Side-chain replacements in a minibinder against a YgiT-type zinc finger

A binder for this YgiT-type zinc finger must cover nonpolar side chains spread over strands, loops and a helix, while accommodating the charged residues, many of them acidic, that lie among them. Burying the former is generally favorable, whereas stripping water from the latter is costly unless a polar partner takes its place. All structures and binding effects described here come from computation rather than experiment.

Target sequence: MGRGFVEEEIMRCLICKRGSTEPGTTTVTLERDGLIMVIKGVPAQVCENCAEAYVDEKVASELLTSAEAAAKSGAKVEIREYVTA

Starting 92-residue minibinder: DNHDKAMMMTIRVGGKRILTFIMTKDRVAANVTTSSGKKDLFFFTGKNAKKFLKIMKEFLRKIEDVDVDSKDFEKVAYEMIDKVIELDKEQQ

Modelled complex:
Amino acid sequence: MGRGFVEEEIMRCLICKRGSTEPGTTTVTLERDGLIMVIKGVPAQVCENCAEAYVDEKVASELLTSAEAAAKSGAKVEIREYVTA
Amino acid sequence: DNHDKAMMMTIRVGGKRILTFIMTKDRVAANVTTSSGKKDLFFFTGKNAKKFLKIMKEFLRKIEDVDVDSKDFEKVAYEMIDKVIELDKEQQ
């Protein structure tokens, strides 16, 4: 039992340093004067203790592209679900 | 070295979100809230994305032994925010 267990994709939370992360989802909110962007259902490793969320590079790239587009479009409110490829 | 997986992070002081950033190796979106409550969204690329990463690595090092509820954490966190704001001004 014990020796066969491998803790893949688990990382120690960088902020609270007490919890481990687990697969889950998070809501990303970015806001400034004249813009609110909310993306729900974002795949992430979520800390079980403090809920801090960590995303991989593919997800980060897609979120960045969305943020840049929202900032340029002049949209004031954008709420959507993350689309898994 | 084990920080290669931290592509998004949110920093809070007293429950208030002061920074959310999203980062790839060469692009950053940084959403800051100043101590006065003003919210801004900055984008960094290239060398400035690397400078942002240096600011965040120094911040994480400084808070390694600091209680997140302490005044010391608050001071270090807002000093980090000031550096991010200065980085945005520099690229103007």
């Amino acid at each position: 039992m014990g020796r066969g267990f491998v803790e893949e994709e688990i990382m120690r939370c960088l902020i609270c340093k007490r919890g481990s992360t687990e697969p889950g989802t998070t809501t990303v909110t970015l806001e400034r004067d004249g813009l609110i962007m909310v993306i729900k259902g974002v795949p992430a490793q979520v800390c079980e203790n403090c809920a801090e969320a960590y995303v991989d590079e593919k997800v980060a790239s897609e979120l960045l592209t969305s943020a840049e587009a929202a900032a340029k479009s002049g949209a004031k409110v954008e709420i959507r679900e993350y689309v898994t490829a | 070295d084990n920080h290669d997986k931290a592509m998004m992070m949110t920093i809070r002081v007293g429950g208030k979100r002061i920074l959310t950033f999203i980062m790839t190796k060469d692009r950053v979106a940084a959403n800051v809230t100043t101590s006065s409550g003003k919210k801004d969204l900055f984008f960094f690329t290239g060398k400035n994305a690397k400078k942002f990463l240096k600011i965040m690595k120094e911040f994480l090092r400084k808070i390694e032994d600091v209680d997140v509820d302490s005044k010391d954490f608050e001071k270090v966190a807002y000093e980090m925010i000031d550096k991010v704001i200065e980085l945005d001004k520099e690229q103007q």

Target residues are identified as such; all others belong to the binder.

The first variant changes Met8 to Tyr and Thr10 to Lys in the first strand. Met8 rests on target Val28, Ala53 and Val55, and Thr10 makes a backbone hydrogen bond to target Glu52. The change is predicted to be neutral. Both new residues keep these contacts, suggesting room for a ring at position 8.

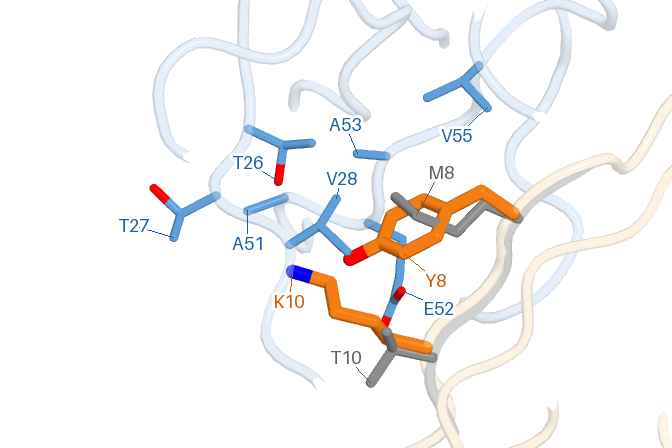
Met8 to Tyr and Thr10 to Lys (old side chains gray, new orange) near target Val28, Glu52, Ala53 and Val55 (blue). In every panel, a dashed line is a polar contact in that particular model; the text goes by what most predictions agree on, which may be fewer bonds.

Val28 to Ala trims a third-strand residue that grazes target Leu64, while Val66 to Thr alters a loop residue with no persistent contact. The predicted affinity exceeds that of the starting design, and both replacements are kept. Thr66 gains a backbone hydrogen bond to target Lys17, which may help, although the two effects cannot be separated.

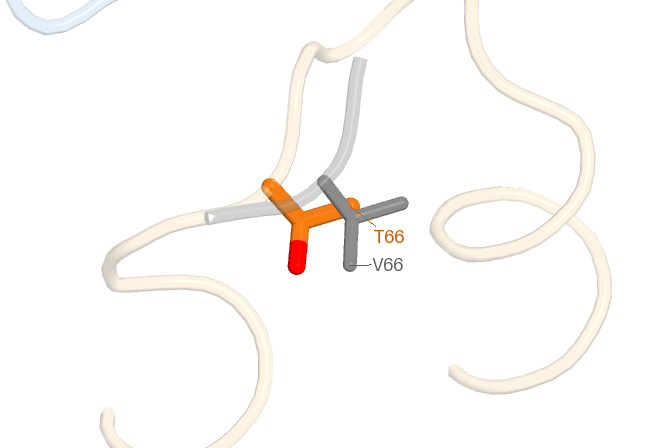
Val66 to Thr, with no target residue near enough to draw.

Lys5 to Glu, at a loop position without a steady partner, accompanies Lys39 to Leu, where the fourth strand meets target Glu31. For this variant, computed affinity holds steady. Leucine still lies against that glutamate, so a positive charge seems dispensable here.

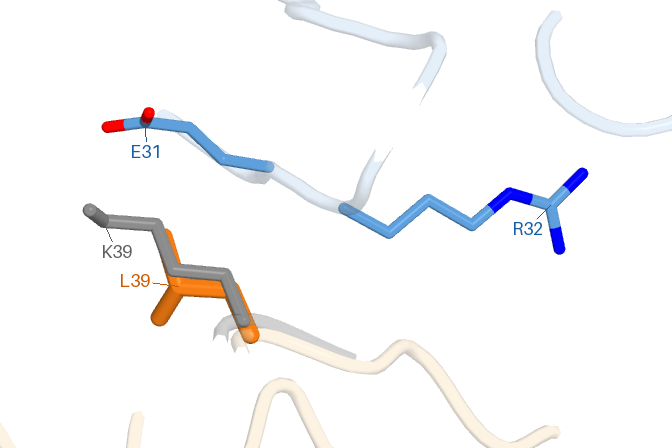
Lys39 to Leu beside target Glu31 and Arg32.

The next variant combines Met9 to Leu, Asp40 to Glu, Val68 to Met and Ile81 to Arg. First-strand Met9 covers target Leu14, Ile15 and Tyr54, and loop residue Val68 meets target Ile15. Asp40 only brushes the target, and helical Ile81 has no lasting contact. The variant is expected to gain affinity, and all four replacements are carried forward. Leu9 contacts target Ile15, Glu52 and Tyr54, while Met68 reaches target Cys16 as well as Ile15. A closer nonpolar fit around this target loop is plausible, but no single replacement can be credited.

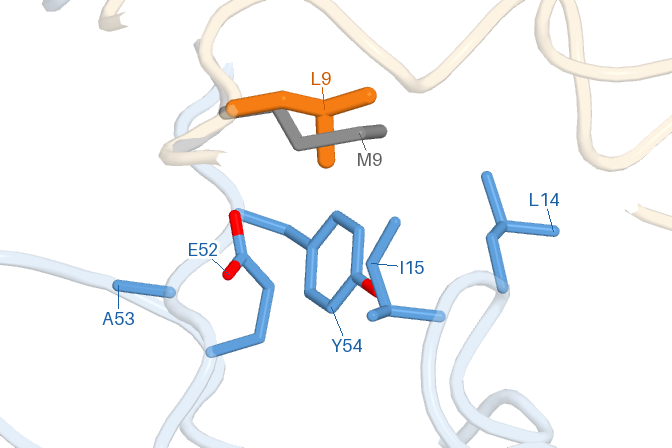
Met9 to Leu among target Leu14, Ile15, Glu52 and Tyr54.

Ile22 to Tyr, Met23 to Ile, Ala28 to Phe and Phe43 to Val span three strands. Ile22 sits among target Leu30, Ala60, Leu63 and Leu64, and Phe43 lies on target Ala67, Glu68 and Ala71; the other two make marginal contact. In the model, this binder falls far short of the best design so far. Tyr22 exchanges target Ala60 and Leu63 for target Val28, and Val43 loses the helix. Crowding at one site and lost coverage at the other may both contribute.

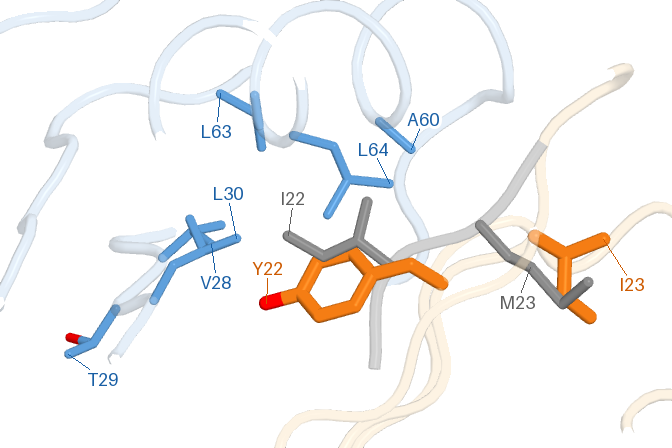
Ile22 to Tyr and Met23 to Ile near target Val28, Leu30, Ala60, Leu63 and Leu64.

Phe43 to Ala, alone, removes the fourth-strand ring from target Ala67, Glu68 and Ala71. Affinity is estimated to be lower than that of the best design so far. Alanine reaches only the glutamate. The small target alanines probably leave a shallow surface that takes a large side chain to cover.

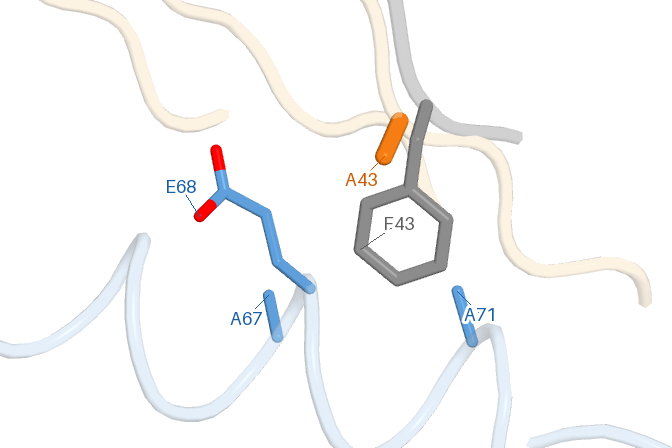
Phe43 to Ala opposite target Ala67, Glu68 and Ala71.

Another variant joins Met8 to Phe, Arg17 to Tyr, Arg27 to Ser and Lys39 to Asn. Met8 occupies its nonpolar patch, and Arg17 forms a salt bridge with target Glu31, which Lys39 also touches. Arg27 hydrogen-bonds to target Ser61 and Thr65, lies along target Leu64 and pairs with target Glu68. The prediction is a weaker binder. Phe8 and Asn39 preserve their contacts, but Tyr17 disengages and Ser27 merely skims target Leu64. Losing the arginines' polar interactions is a likely, though unisolated, cause.

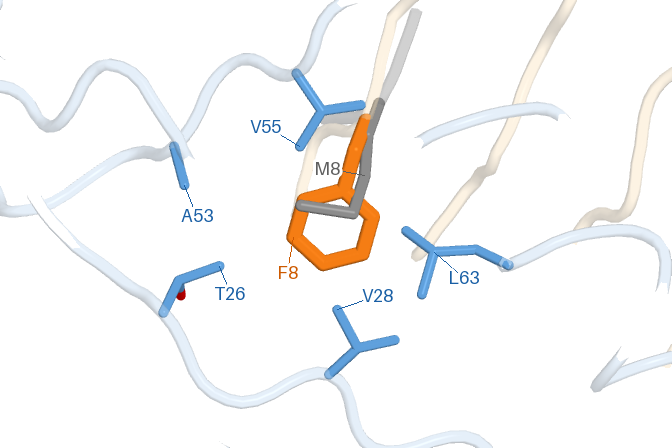
Met8 to Phe against target Val28, Ala53 and Val55.

In the second strand, Ile22 to Leu reshapes the residue between target Leu30 and the helix, and Thr24 to Glu alters one resting on target Glu57, Ala60, Ser61 and Leu64. The modelled affinity roughly equals that of the best design so far. Leu22 retains only target Leu63 and Leu64. Glu24 hydrogen-bonds to target Ser61, perhaps offsetting repulsion from target Glu57.

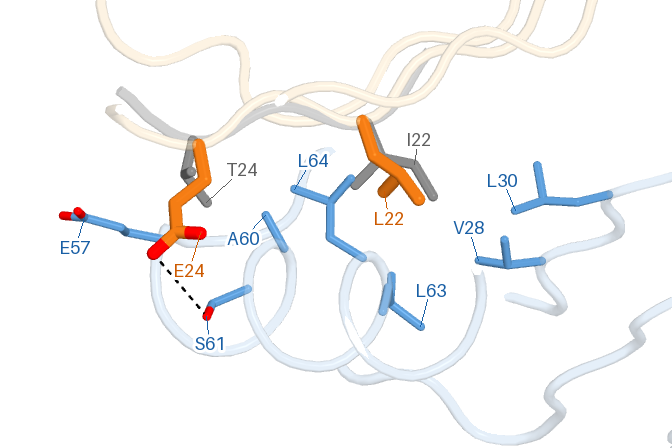
Ile22 to Leu and Thr24 to Glu near target Glu57, Ser61, Leu63 and Leu64.

Ile22 to Val shortens the same leucine-flanked residue, and Phe59 to Pro changes a first-helix position with no stable target contact. Predicted binding is essentially unchanged. Val22 loses target Leu30 but keeps its helical partners, so a smaller aliphatic group appears adequate. Leu60 and Met68 lose contacts with the target loop, possibly because proline disturbs the binder's helix.

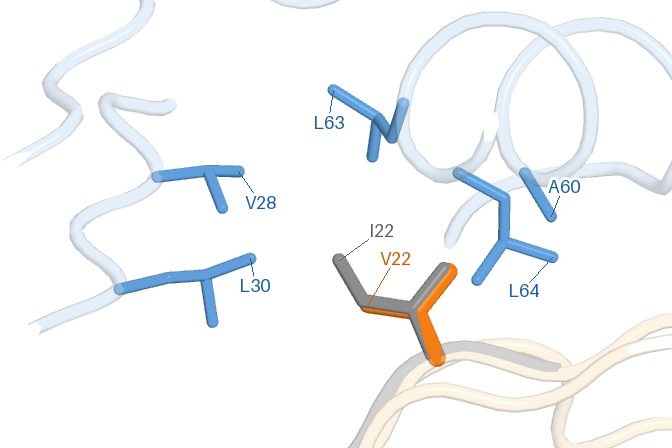
Ile22 to Val among target Leu30, Ala60, Leu63 and Leu64.

Arg27 to His replaces the third-strand residue linking target Ser61, Leu64, Thr65 and Glu68, while Glu64 to Arg reverses a charge at the fringe of target Lys17. This variant is expected to keep the affinity of the best design so far. Both new residues make only glancing contact, so the Arg27 network may matter less than its extent suggests.

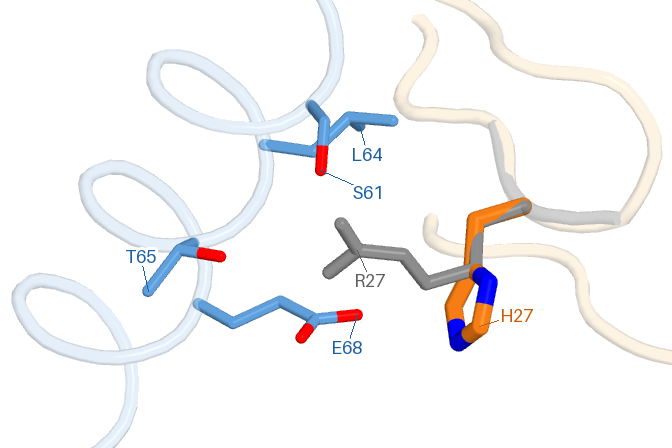
Arg27 to His beside target Ser61, Leu64, Thr65 and Glu68.

Thr10 to Arg, Ala29 to Glu, Leu41 to Val and Leu60 to Phe come next. The old residues respectively bond to target Glu52, graze target Leu64, lean on target Arg32 and cover target Leu14. This binder is predicted to underperform the best design so far. Arg10 adds hydrogen bonds to target Thr26 and Thr27, and Glu29 bonds to the backbone of target Glu31. However, Val41 leaves target Arg32, Arg17 loses its salt bridge, and Thr20 and Asn31 release target Leu30. These losses may outweigh the new bonds.

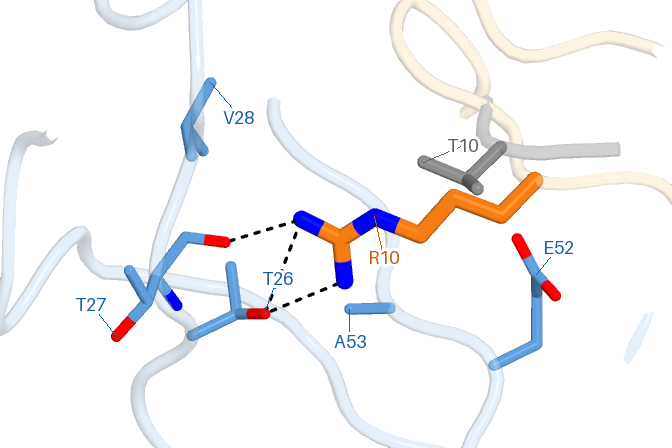
Thr10 to Arg near target Thr26, Thr27 and Glu52.

Met8 to Tyr, Ile22 to Leu and Thr24 to Ser revisit residues on the target's strands and helix, together with Ser35 to Lys at a loop position lacking regular contact. Estimated affinity is close to that of the best design so far. Tyr8 keeps its patch and Lys35 stays free. Leu22 and Ser24 cover less of the target, perhaps compensated by a hydrogen bond from Ser24 to target Glu57.

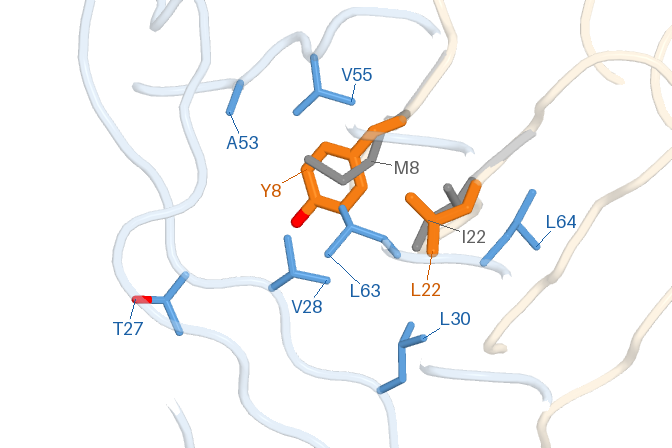
Met8 to Tyr and Ile22 to Leu near target Val28, Ala53, Val55, Leu63 and Leu64.

Asn2 to Ile and Asp69 to Gln both fall in loops, where Asn2 brushes target Leu14 and Asp69 has no steady partner. The computed effect is neutral. Neither new residue engages the target, consistent with peripheral positions.

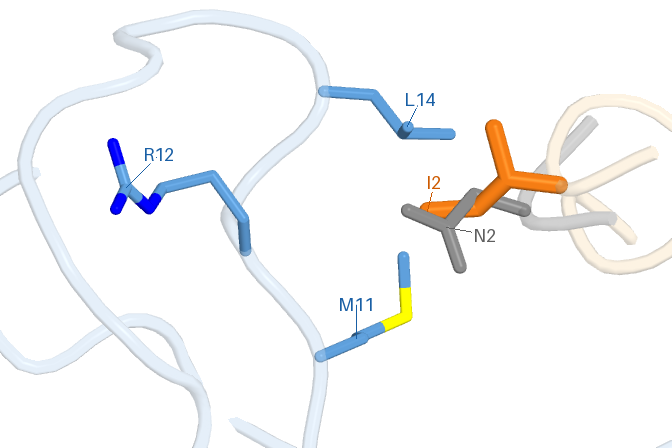
Asn2 to Ile near target Met11, Arg12 and Leu14.

Phe43 to Ala is now paired with Leu60 to Phe, altering the ring on the target helix and the first-helix leucine on target Leu14. The predicted affinity trails that of the best design so far by a wide margin. Ala43 has no lasting contact, while Phe60 still meets target Leu14. Since Ala43 alone costs less, Phe60 seems to add a penalty here, perhaps through its bulk.

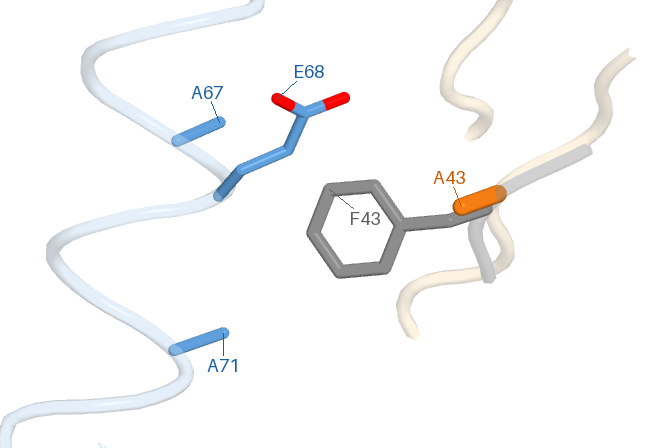
Phe43 to Ala facing target Ala67, Glu68 and Ala71.

Ile22 to Tyr, by itself, changes the residue surrounded by target Leu30, Ala60, Leu63 and Leu64. Modelled affinity declines sharply. Tyrosine gains target Val28 but loses target Ala60, and Thr20 parts from target Leu30. Given the tolerance of leucine and valine, the hydroxyl-bearing ring is probably too large or too polar for this site.

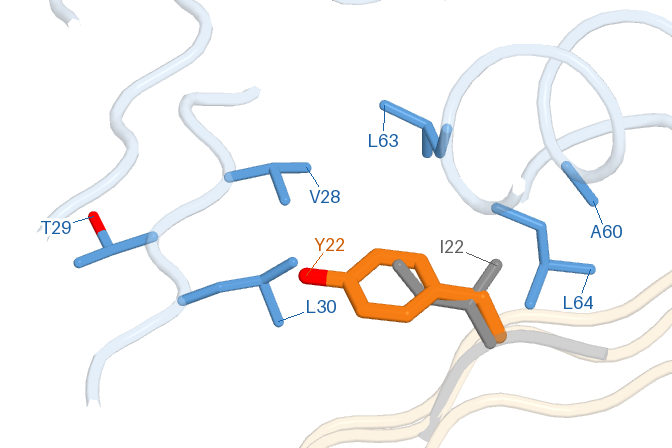
Ile22 to Tyr among target Val28, Leu30, Ala60, Leu63 and Leu64.

Met8 to Tyr, on target Val28, Ala53 and Val55, returns with Glu40 to Asp, which restores the starting residue at the edge of target Glu31 and Arg32. The variant is expected to retain the affinity of the best design so far. Contacts at both positions persist, suggesting that Glu40 contributes little to the earlier gain.

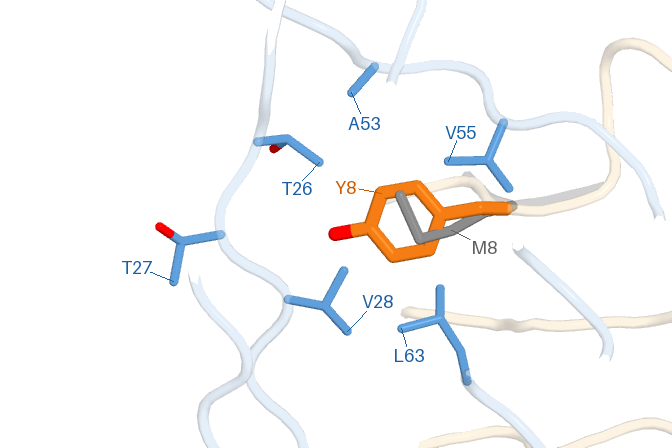
Met8 to Tyr over target Val28, Ala53 and Val55.

Met56 to Lys places a charge at a first-helix position without sustained target contact. This binder is predicted to outperform the best design so far, and the replacement is kept. Lys56 makes no steady contact either, though Met7 now touches target Ala60. The contacts do not clearly explain the gain.

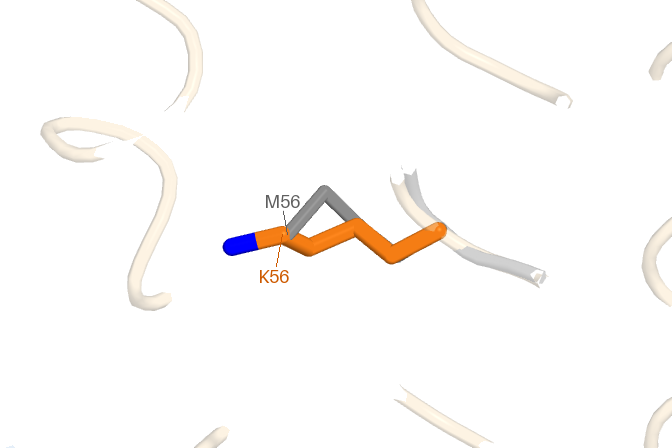
Met56 to Lys, with no target residue close enough to appear.

This last variant is the best overall, with a confidently modelled interface and far better predicted binding than the start. It carries Met9 to Leu, Val28 to Ala, Asp40 to Glu, Met56 to Lys, Val66 to Thr, Val68 to Met and Ile81 to Arg.

Final sequence: DNHDKAMMLTIRVGGKRILTFIMTKDRAAANVTTSSGKKELFFFTGKNAKKFLKIKKEFLRKIEDTDMDSKDFEKVAYEMRDKVIELDKEQQ

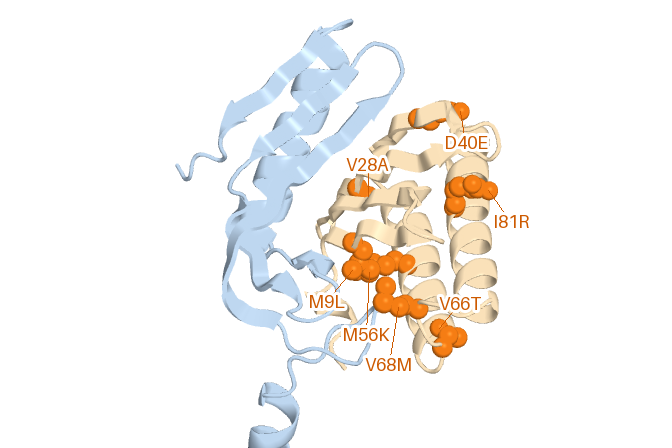
The final complex, with the target pale blue, the binder pale orange and side chains that differ from the start as orange spheres.

The predictions favor nonpolar side chains sized to each part of this target. Position 22 wants a compact aliphatic group among target Leu30, Leu63 and Leu64, and position 43 a large one, such as phenylalanine, across target Ala67 and Ala71. Leu9, Thr66 and Met68 around target Ile15 to Lys17 belong to favored combinations, and Lys56 is favored for unclear reasons. The Thr20 contact with target Leu30 and the Arg17 salt bridge to target Glu31 appear worth preserving, since every variant predicted to be weaker loses at least one. Position 8 accepts methionine or tyrosine, and positions 24 and 39 allow some variety. The predictions disfavor tyrosine at 22, a small residue at 43 and, less certainly, phenylalanine at 60 or the loss of Arg17 and Arg27 together.